# Fitting a minibinder around a loop phenylalanine

A phenylalanine stands out in a greasy loop of our target, a bacterial DUF2147 domain-containing protein. Our starting minibinder, 86 residues long, surrounds it with side chains and also reaches the neighboring strands.

Target sequence: MKFKIALLTIFLTMTVGLNTSFAQQNLVEGFWLTQNERSVIETFKCDEGLCGKIHWIIDGGMTSDSENPDINLKNRPLCNLGILWGFSQNPSNPNVWEGGKIYKADDGDTYSATLSVKDANTLFVRGYVGLPIFGKSQTWTRVSPANYPSCGI

Starting binder: MNNEELAKELYRLVMKYYEAFEKGEGLSKEDSERLKEVLEEASKRNLPPEANEMFSEAVEDMLEEAKIYGLQETIKWLKKLQRNRQ

In silico complex, binder last:
């Protein structure tokens, strides 16, 4: 009982000071369930800025890159395939990552993309040709990799 | 392109933008590039009143969407179009 009272008092006074530092770093990195819930994409820092790869695919989902227009790539596995690359963080809005690309295995096409961290668990992914304002947005949801085992071993 | 032709093209493409938005879709590459050109040109002209009103409303709606999705370069571009009209 004595530890409960002390923890509540100290915790209440300290939490106000701690919350300001964690909100700004690396929220764009993590494991994201796509809007249609058919895959989980891992995002991570790379030499080219921010990258992403297919981490998990739904049972019965597409497993080969069969829609790729390059005949030499059609048989490559989708698991662990890099599908996001070339993003740069906007210096005036650190939640926005722009100038990148997304590969859509469903149609074999590469689109320009912008990523926006809406909150700790929500990533807006906008794919476009031409201007981003005329593109299409999806909402990806943060998930734990413990619940979505890697498709590749 | 004269002002009447530009006003018609503006109407056609702005309506395509709203239709795509309602369907949760993007514009084609051709329509996206064309709408950019038409908005930039319309920003520099004194069009008929209905076309000017459509331009202003469309740019404000695009600006609101761009802010939701954090499209910083789009926000700058749309604000430039508004300044051109002044």
């Amino acid at each position: 009982m004595k530890f409960k009272i002390a923890l509540l008092t100290i915790f209440l006074t300290m939490t106000v000071g701690l919350n300001t530092s964690f909100a700004q770093q690396n929220l764009v990195e993590g494991f994201w369930l796509t809007q249609n819930e058919r895959s989980v994409i891992e995002t991570f820092k790379c030499d080219e800025g921010l990258c992403g790869k297919i981490h998990w695919i739904i049972d019965g989902g597409m497993t080969s890159d069969s829609e790729n227009p390059d005949i030499n790539l059609k048989n490559r596995p989708l698991c662990n395939l890099g599908i996001l690359w070339g993003f740069s963080q906007n210096p005036s809005n650190p939640n926005v990552w722009e100038g990148g690309k997304i590969y859509k295995a469903d149609d074999g096409d590469t689109y320009s993309a912008t990523l926006s961290v809406k909150d700790a668990n929500t990533l807006f992914v906008r794919g476009y040709v031409g201007l981003p304002i005329f593109g299409k947005s999806q909402t990806w949801t943060r998930v734990s990799p413990a619940n979505y085992p890697s498709c590749g071993i | 392109m004269n002002n009447e032709e530009l006003a018609k093209e503006l109407y056609r493409l702005v309506m395509k933008y709203y239709e795509a938005f309602e369907k949760g879709e993007g514009l084609s590459k051709e329509d996206s590039e064309r709408l950019k050109e038409v908005l930039e040109e319309a920003s520099k002209r004194n069009l008929p009143p209905e076309a000017n009103e459509m331009f202003s409303e469309a740019v404000e709606d695009m600006l609101e969407e761009a802010k939701i999705y954090g499209l910083q370069e789009t926000i700058k571009w749309l604000k430039k179009l508004q300044r051109n009209r002044q």

Nothing here is measured in a lab: every structure is predicted, and every effect is judged from the computed interface. Each design modifies the baseline, the best binder so far. Replaced residues always belong to the binder, and the residues they touch to the target.

## Helix 2 and the target's Phe134 loop

Problem: Binder Ser32 hydrogen-bonds to the backbone of target Val129 and Leu131 and rests against Phe134, while Ala66 grazes Ile133. What does S32E/A66D do?

Solution: The calculation strongly disfavors it and finds no reliable pose. Burying acids against a greasy loop is probably costly, though either could be responsible.

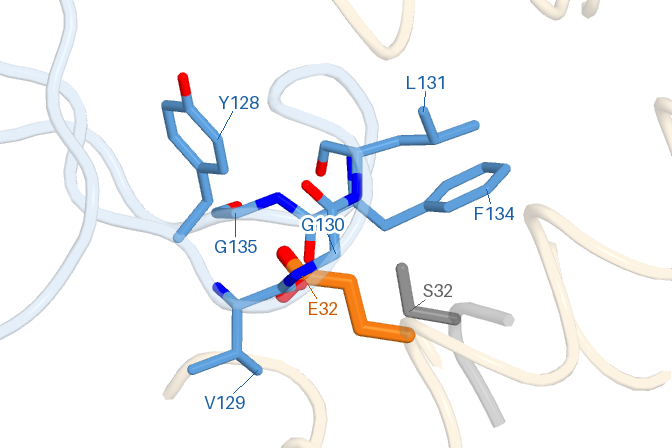
S32E laid onto the baseline pose near target Val129, Leu131 and Phe134, with the old side chain gray, the new orange and target residues blue. These views use one predicted model apiece and draw its polar contacts as dashes; a bond that most other predictions lack is treated as absent in the text.

Problem: Binder Leu27 lies against target Phe134 and shares a backbone hydrogen bond with it, and Ser32 bonds to the same loop. How does L27I/S32L fare?

Solution: It ranks far lower, with no dependable placement. Leucine lacks serine's hydroxyl and needs more room, while isoleucine's branching may disturb the backbone pairing.

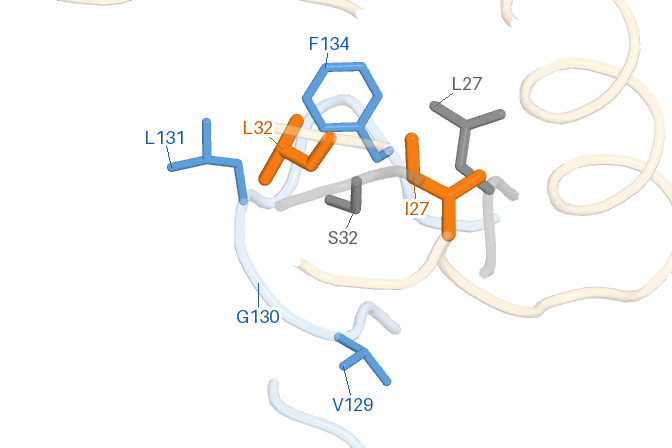
S32L and L27I beside target Val129, Leu131 and Phe134.

Problem: Binder Ser32 and Leu35 both touch target Phe134, and Gly70 skims Val96 and Ser116. What follows from three aromatics, S32W/L35F/G70Y?

Solution: Binding is predicted to weaken sharply, and the pose becomes uncertain. The rings may crowd the interface, or the binder's loop may need glycine's flexibility.

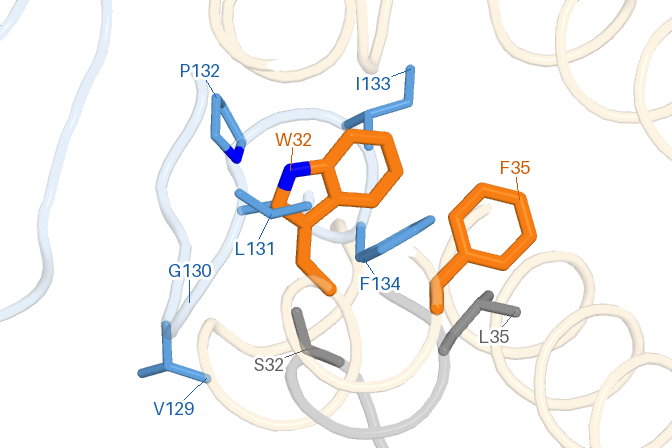
S32W and L35F laid onto the baseline pose near target Leu131, Ile133 and Phe134.

Problem: S32D/L39K changes the loop-bonding serine and a leucine that just reaches target Phe134. What happens?

Solution: The design underperforms badly in silico, with no trustworthy pose. Aspartate is small but normally cannot donate a hydrogen bond as serine does, and both replacements bring charge near a nonpolar ring.

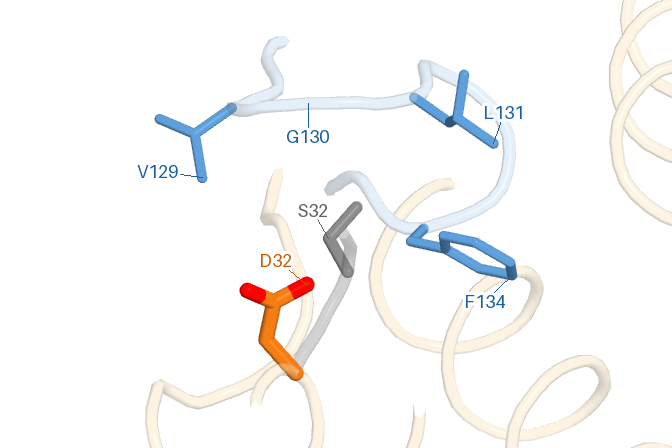
S32D laid onto the baseline pose near target Val129, Leu131 and Phe134.

## The target's strands and the edges of its loop

Problem: Binder Glu65 forms a salt bridge with target Arg126 and touches Ile133, while Leu35 meets Phe134. Where does L35W/E65R rank?

Solution: Far lower, and without a credible pose. Arginine facing arginine would turn attraction into repulsion, and tryptophan may add crowding.

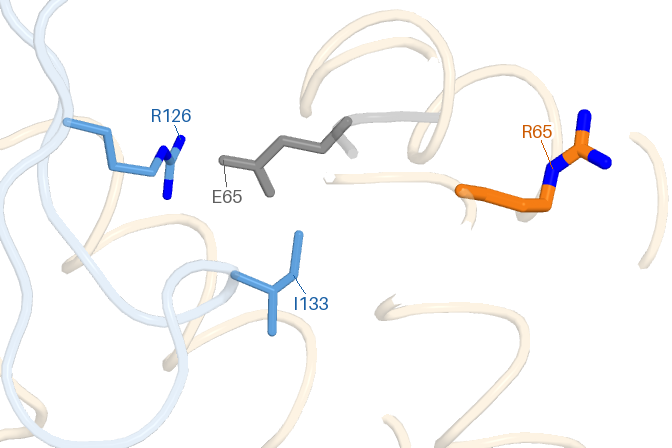
E65R laid onto the baseline pose near target Arg126 and Ile133.

Problem: Binder Tyr69 hydrogen-bonds with target Ser116 and contacts Phe124, Arg126 and Ser137. Trp77 covers Leu131. What comes of Y69F/W77F?

Solution: It is heavily disfavored by the calculation, which settles on no pose. Both positions stay aromatic, so the missing hydroxyl or the smaller cover over Leu131 may matter.

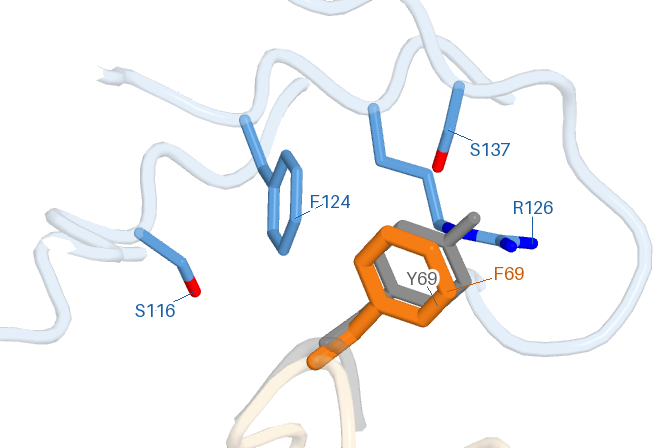
Y69F laid onto the baseline pose near target Ser116, Phe124, Arg126 and Ser137.

Problem: Binder Gly26 brushes target Phe134, Gly135 and Lys136, and Leu27 pairs with Phe134's backbone. How does G26L/L27M compare?

Solution: It ranks higher and becomes the baseline. Leu26 lies against target Tyr111, Gly135 and Lys136, and binder Gly24 gains a backbone hydrogen bond to Lys136. Met27 still touches Phe134 without the backbone bond, and binder Tyr69 leaves Arg126. The added contacts plausibly outweigh these losses.

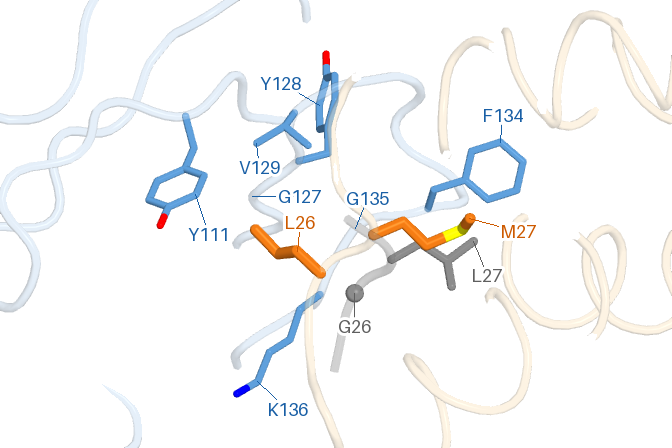
G26L and L27M beside target Tyr111, Phe134, Gly135 and Lys136.

Problem: Binder Lys36 leans on target Leu131, while Ala66 and Gly70 make only glancing contacts. What does K36D/A66M/G70W do?

Solution: Predicted binding weakens greatly, and no pose is convincing. Aspartate lacks the long carbon stem that lysine lays against leucine, and the two small positions may have little spare room.

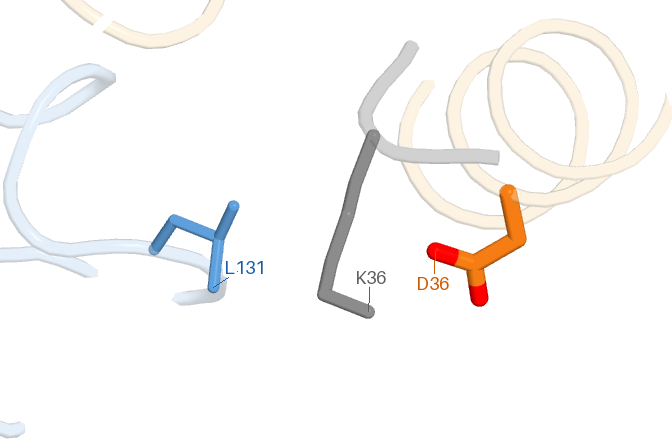
K36D laid onto the baseline pose near target Leu131.

Problem: Binder Leu35 touches target Phe134, Lys36 touches Leu131, and Glu73 skirts Asn90 and Glu98. How does L35W/K36Y/E73Y perform?

Solution: It underperforms by a wide margin in silico, leaving the placement unresolved. Every design with a ring at position 35 has done so, suggesting limited space, though always alongside other replacements.

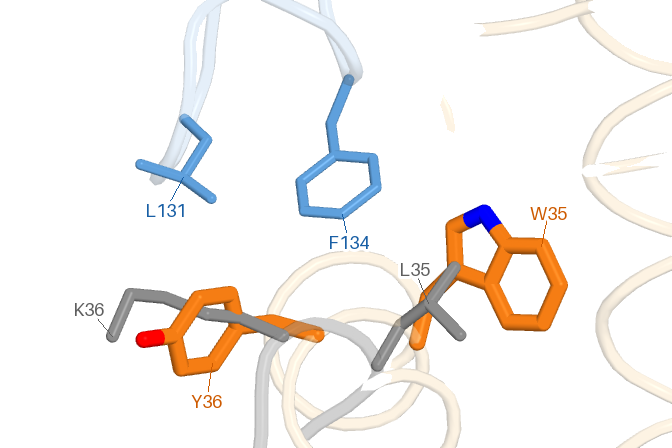
K36Y and L35W beside target Leu131 and Phe134.

Problem: Binder Lys29 rests on target Val129, and Tyr69 on Phe124 and Ser137. What about K29E/Y69F?

Solution: This design ranks lower. Both new side chains keep the same partners, so the contacts do not explain the drop. That a pose survives with Phe69 hints that W77F contributed to the earlier loss, although the baselines differ.

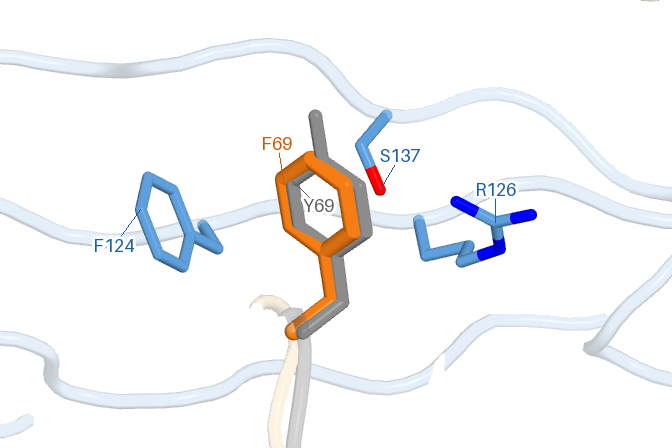
Y69F beside target Phe124, Arg126 and Ser137.

## Both flanks of target Ile133 and Phe134

Problem: At the start of helix 4, binder Glu73 sits near target Asn90 and Glu98, and Thr74 touches Ile133. What does E73K/T74D bring?

Solution: It is predicted to strengthen binding, and both replacements join the baseline. Asp74 contacts Pro132 and Ile133 and hydrogen-bonds to Ile133's backbone. Lys73 only grazes Glu98, but removes a pairing of like charges. Either may help, even as binder Ser32 loses its bond to Leu131.

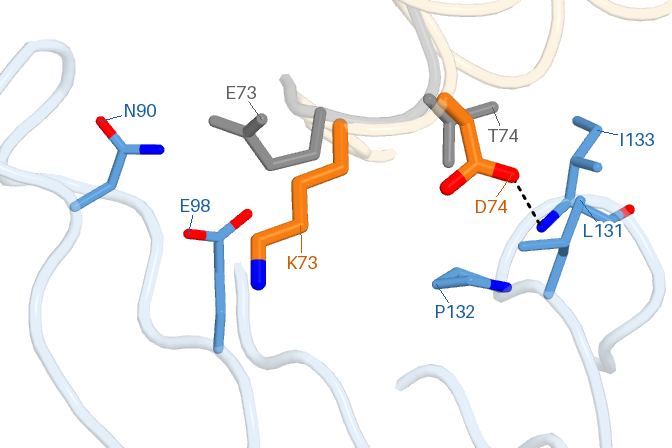
T74D and E73K beside target Glu98, Pro132 and Ile133.

Problem: Binder Leu26 contacts target Tyr111, Gly135 and Lys136, while Met27 and Leu35 touch Phe134. L26G/M27L/L35A restores the original loop and shrinks position 35. Which way does it go?

Solution: The calculation favors it, and it becomes the baseline. Gly26 gives up close packing, but Leu27 regains its backbone bond and Ala35 still touches Phe134. Binder Ser32 recovers its bond to Leu131, and Lys29 packs against Val129. Alanine may let the target loop seat better, but it is never tested alone.

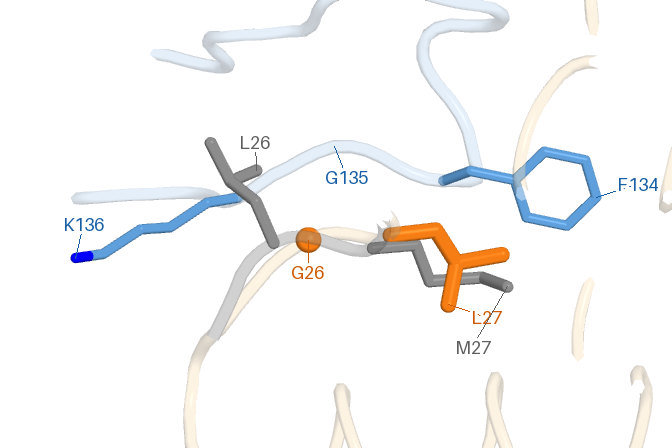
L26G and M27L near target Phe134, Gly135 and Lys136, with the old binder laid onto the new pose.

Problem: Binder Lys29 lies on target Val129, and Ala66 scarcely meets Ile133. What is the effect of K29E/A66V?

Solution: It ranks much lower. Glu29 keeps its contact. Val66 and binder Tyr17 now press on Ile133, binder Leu71 loses it, and Tyr69 gains a hydrogen bond to target Ser116. Valine may displace useful packing, though K29E also appeared in an earlier lower-ranking design.

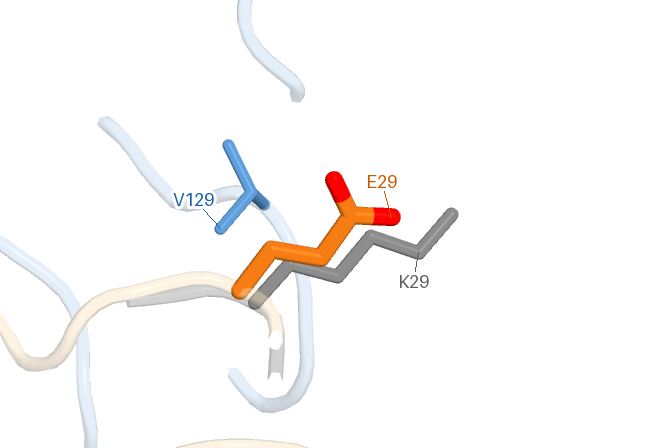
K29E beside target Val129.

## The target's N-terminus and the neighboring core

Problem: Binder Glu22 touches target Phe3, and Glu64 brushes Ile5. What do two charge reversals, E22K/E64R, produce?

Solution: The ranking is essentially unchanged, and the baseline stays. Neither new residue holds a lasting contact, which suggests that these peripheral touches contribute little.

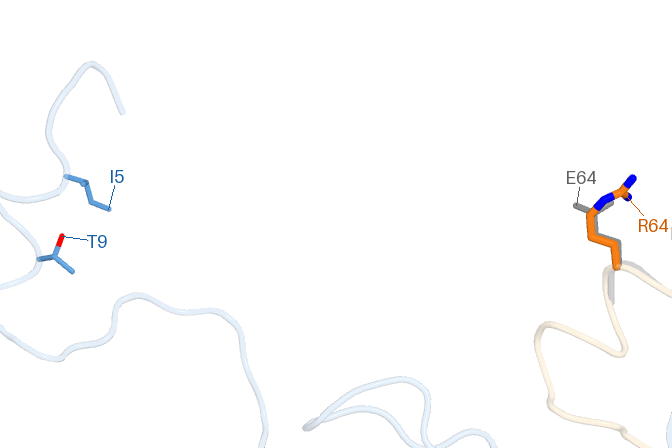
E64R beside target Ile5 and Thr9.

Problem: Binder Glu22 meets target Phe3, while Glu65 bridges to Arg126 and lies against Ile5 and Ile133. How does E22D/E65F fare?

Solution: It is predicted to weaken binding severely. The pose shifts, Asp22 loses contact, and binder Ser32 loses its bond to Leu131. Phe65 touches Arg126 and Ile133 but cannot form a salt bridge. Since losing the contact at position 22 was tolerated before, position 65 is the likelier cause.

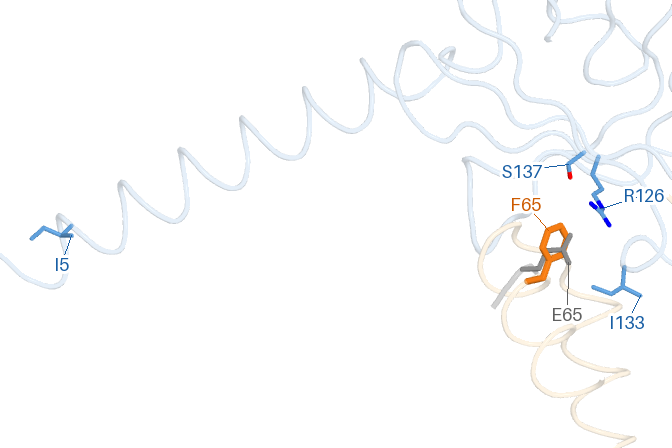
E65F beside target Ile5, Arg126 and Ile133.

Problem: Binder Ser32 bonds to target Leu131 and touches Phe134, and Asp61 lightly meets Phe3 and Ile5. What does S32P/D61P do?

Solution: The calculation strongly disfavors it. Pro32 contacts Val129 and Phe134 without the hydrogen bond, Pro61 has no lasting partner, and binder Tyr17 and Met62 both leave Phe134. Prolines probably distort the two helices that help enclose that ring.

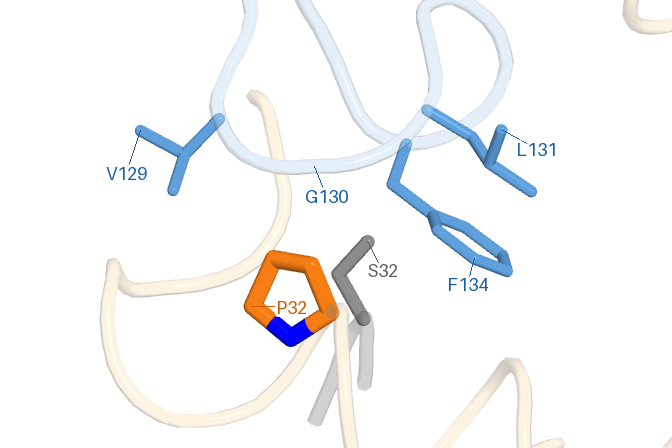
S32P beside target Val129, Leu131 and Phe134.

Problem: In helix 1, binder Tyr17 touches target Phe134 and Tyr18 touches Met1. Where does Y17M/Y18F land?

Solution: Well below the baseline in silico, a large drop. Met17 keeps Phe134 and binder Leu39 joins it, but Phe18 loses Met1 and binder Ser32 loses its bond to Leu131. A flexible methionine may shape the pocket less well than tyrosine's ring.

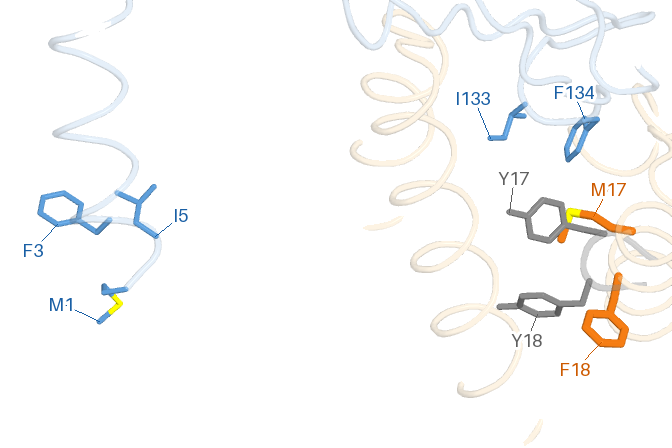
Y17M and Y18F beside target Met1, Ile133 and Phe134.

Problem: Binder Met15 has no regular target contact, Ala35 touches Phe134, and Glu65 pairs with Arg126 while contacting Ile5 and Ile133. What results from M15K/A35L/E65S?

Solution: It ranks far lower, so the baseline stands. Lys15 stays off the target, Leu35 touches Phe134, and Ser65 hardly reaches Arg126 or Ile133. The lost salt bridge fits the other results at position 65, though the companion replacements may contribute.

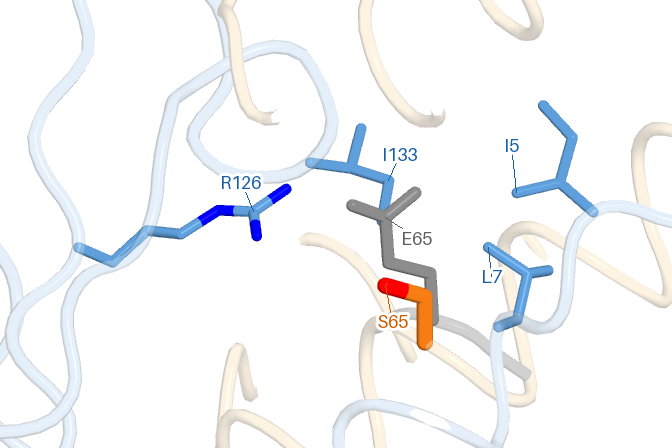
E65S beside target Ile5, Arg126 and Ile133.

## What this target wants

The best design comes from L26G/M27L/L35A and differs from the start by L35A/E73K/T74D. It ranks far higher than the start, with a confidently predicted interface.

Final binder: MNNEELAKELYRLVMKYYEAFEKGEGLSKEDSERAKEVLEEASKRNLPPEANEMFSEAVEDMLEEAKIYGLQKDIKWLKKLQRNRQ

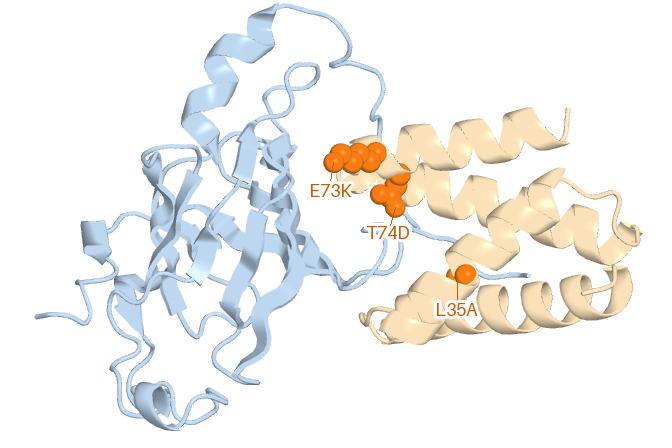
The final complex, with the target pale blue, the binder pale orange and side chains that differ from the start as orange spheres.

The predictions favor a snug pocket for target Phe134, lined by binder Tyr17, Leu27, Ser32, Ala35 and Met62. Position 32 appears to need a small hydrogen-bond donor, and position 35 a small or aliphatic side chain. The binder's loop can work as either Gly26/Leu27 or Leu26/Met27, with the former in the best design.

Around that pocket, they favor binder Lys36 and Trp77 against target Leu131, Lys29 against Val129, and Tyr69 over Phe124. The preferred polar partners are binder Glu65 for target Arg126 and, tested only together, Asp74 for the Ile133 backbone with Lys73 near Glu98. Binder positions 22 and 64 tolerate a joint charge reversal.

The calculations argue against bulk or charge at binder position 32, rings at 35, larger residues at 66 and 70, prolines in the contacting helices, and removing the acid at 65. Because every design combines replacements, these preferences are inferences from recurring patterns, and real binding remains untested.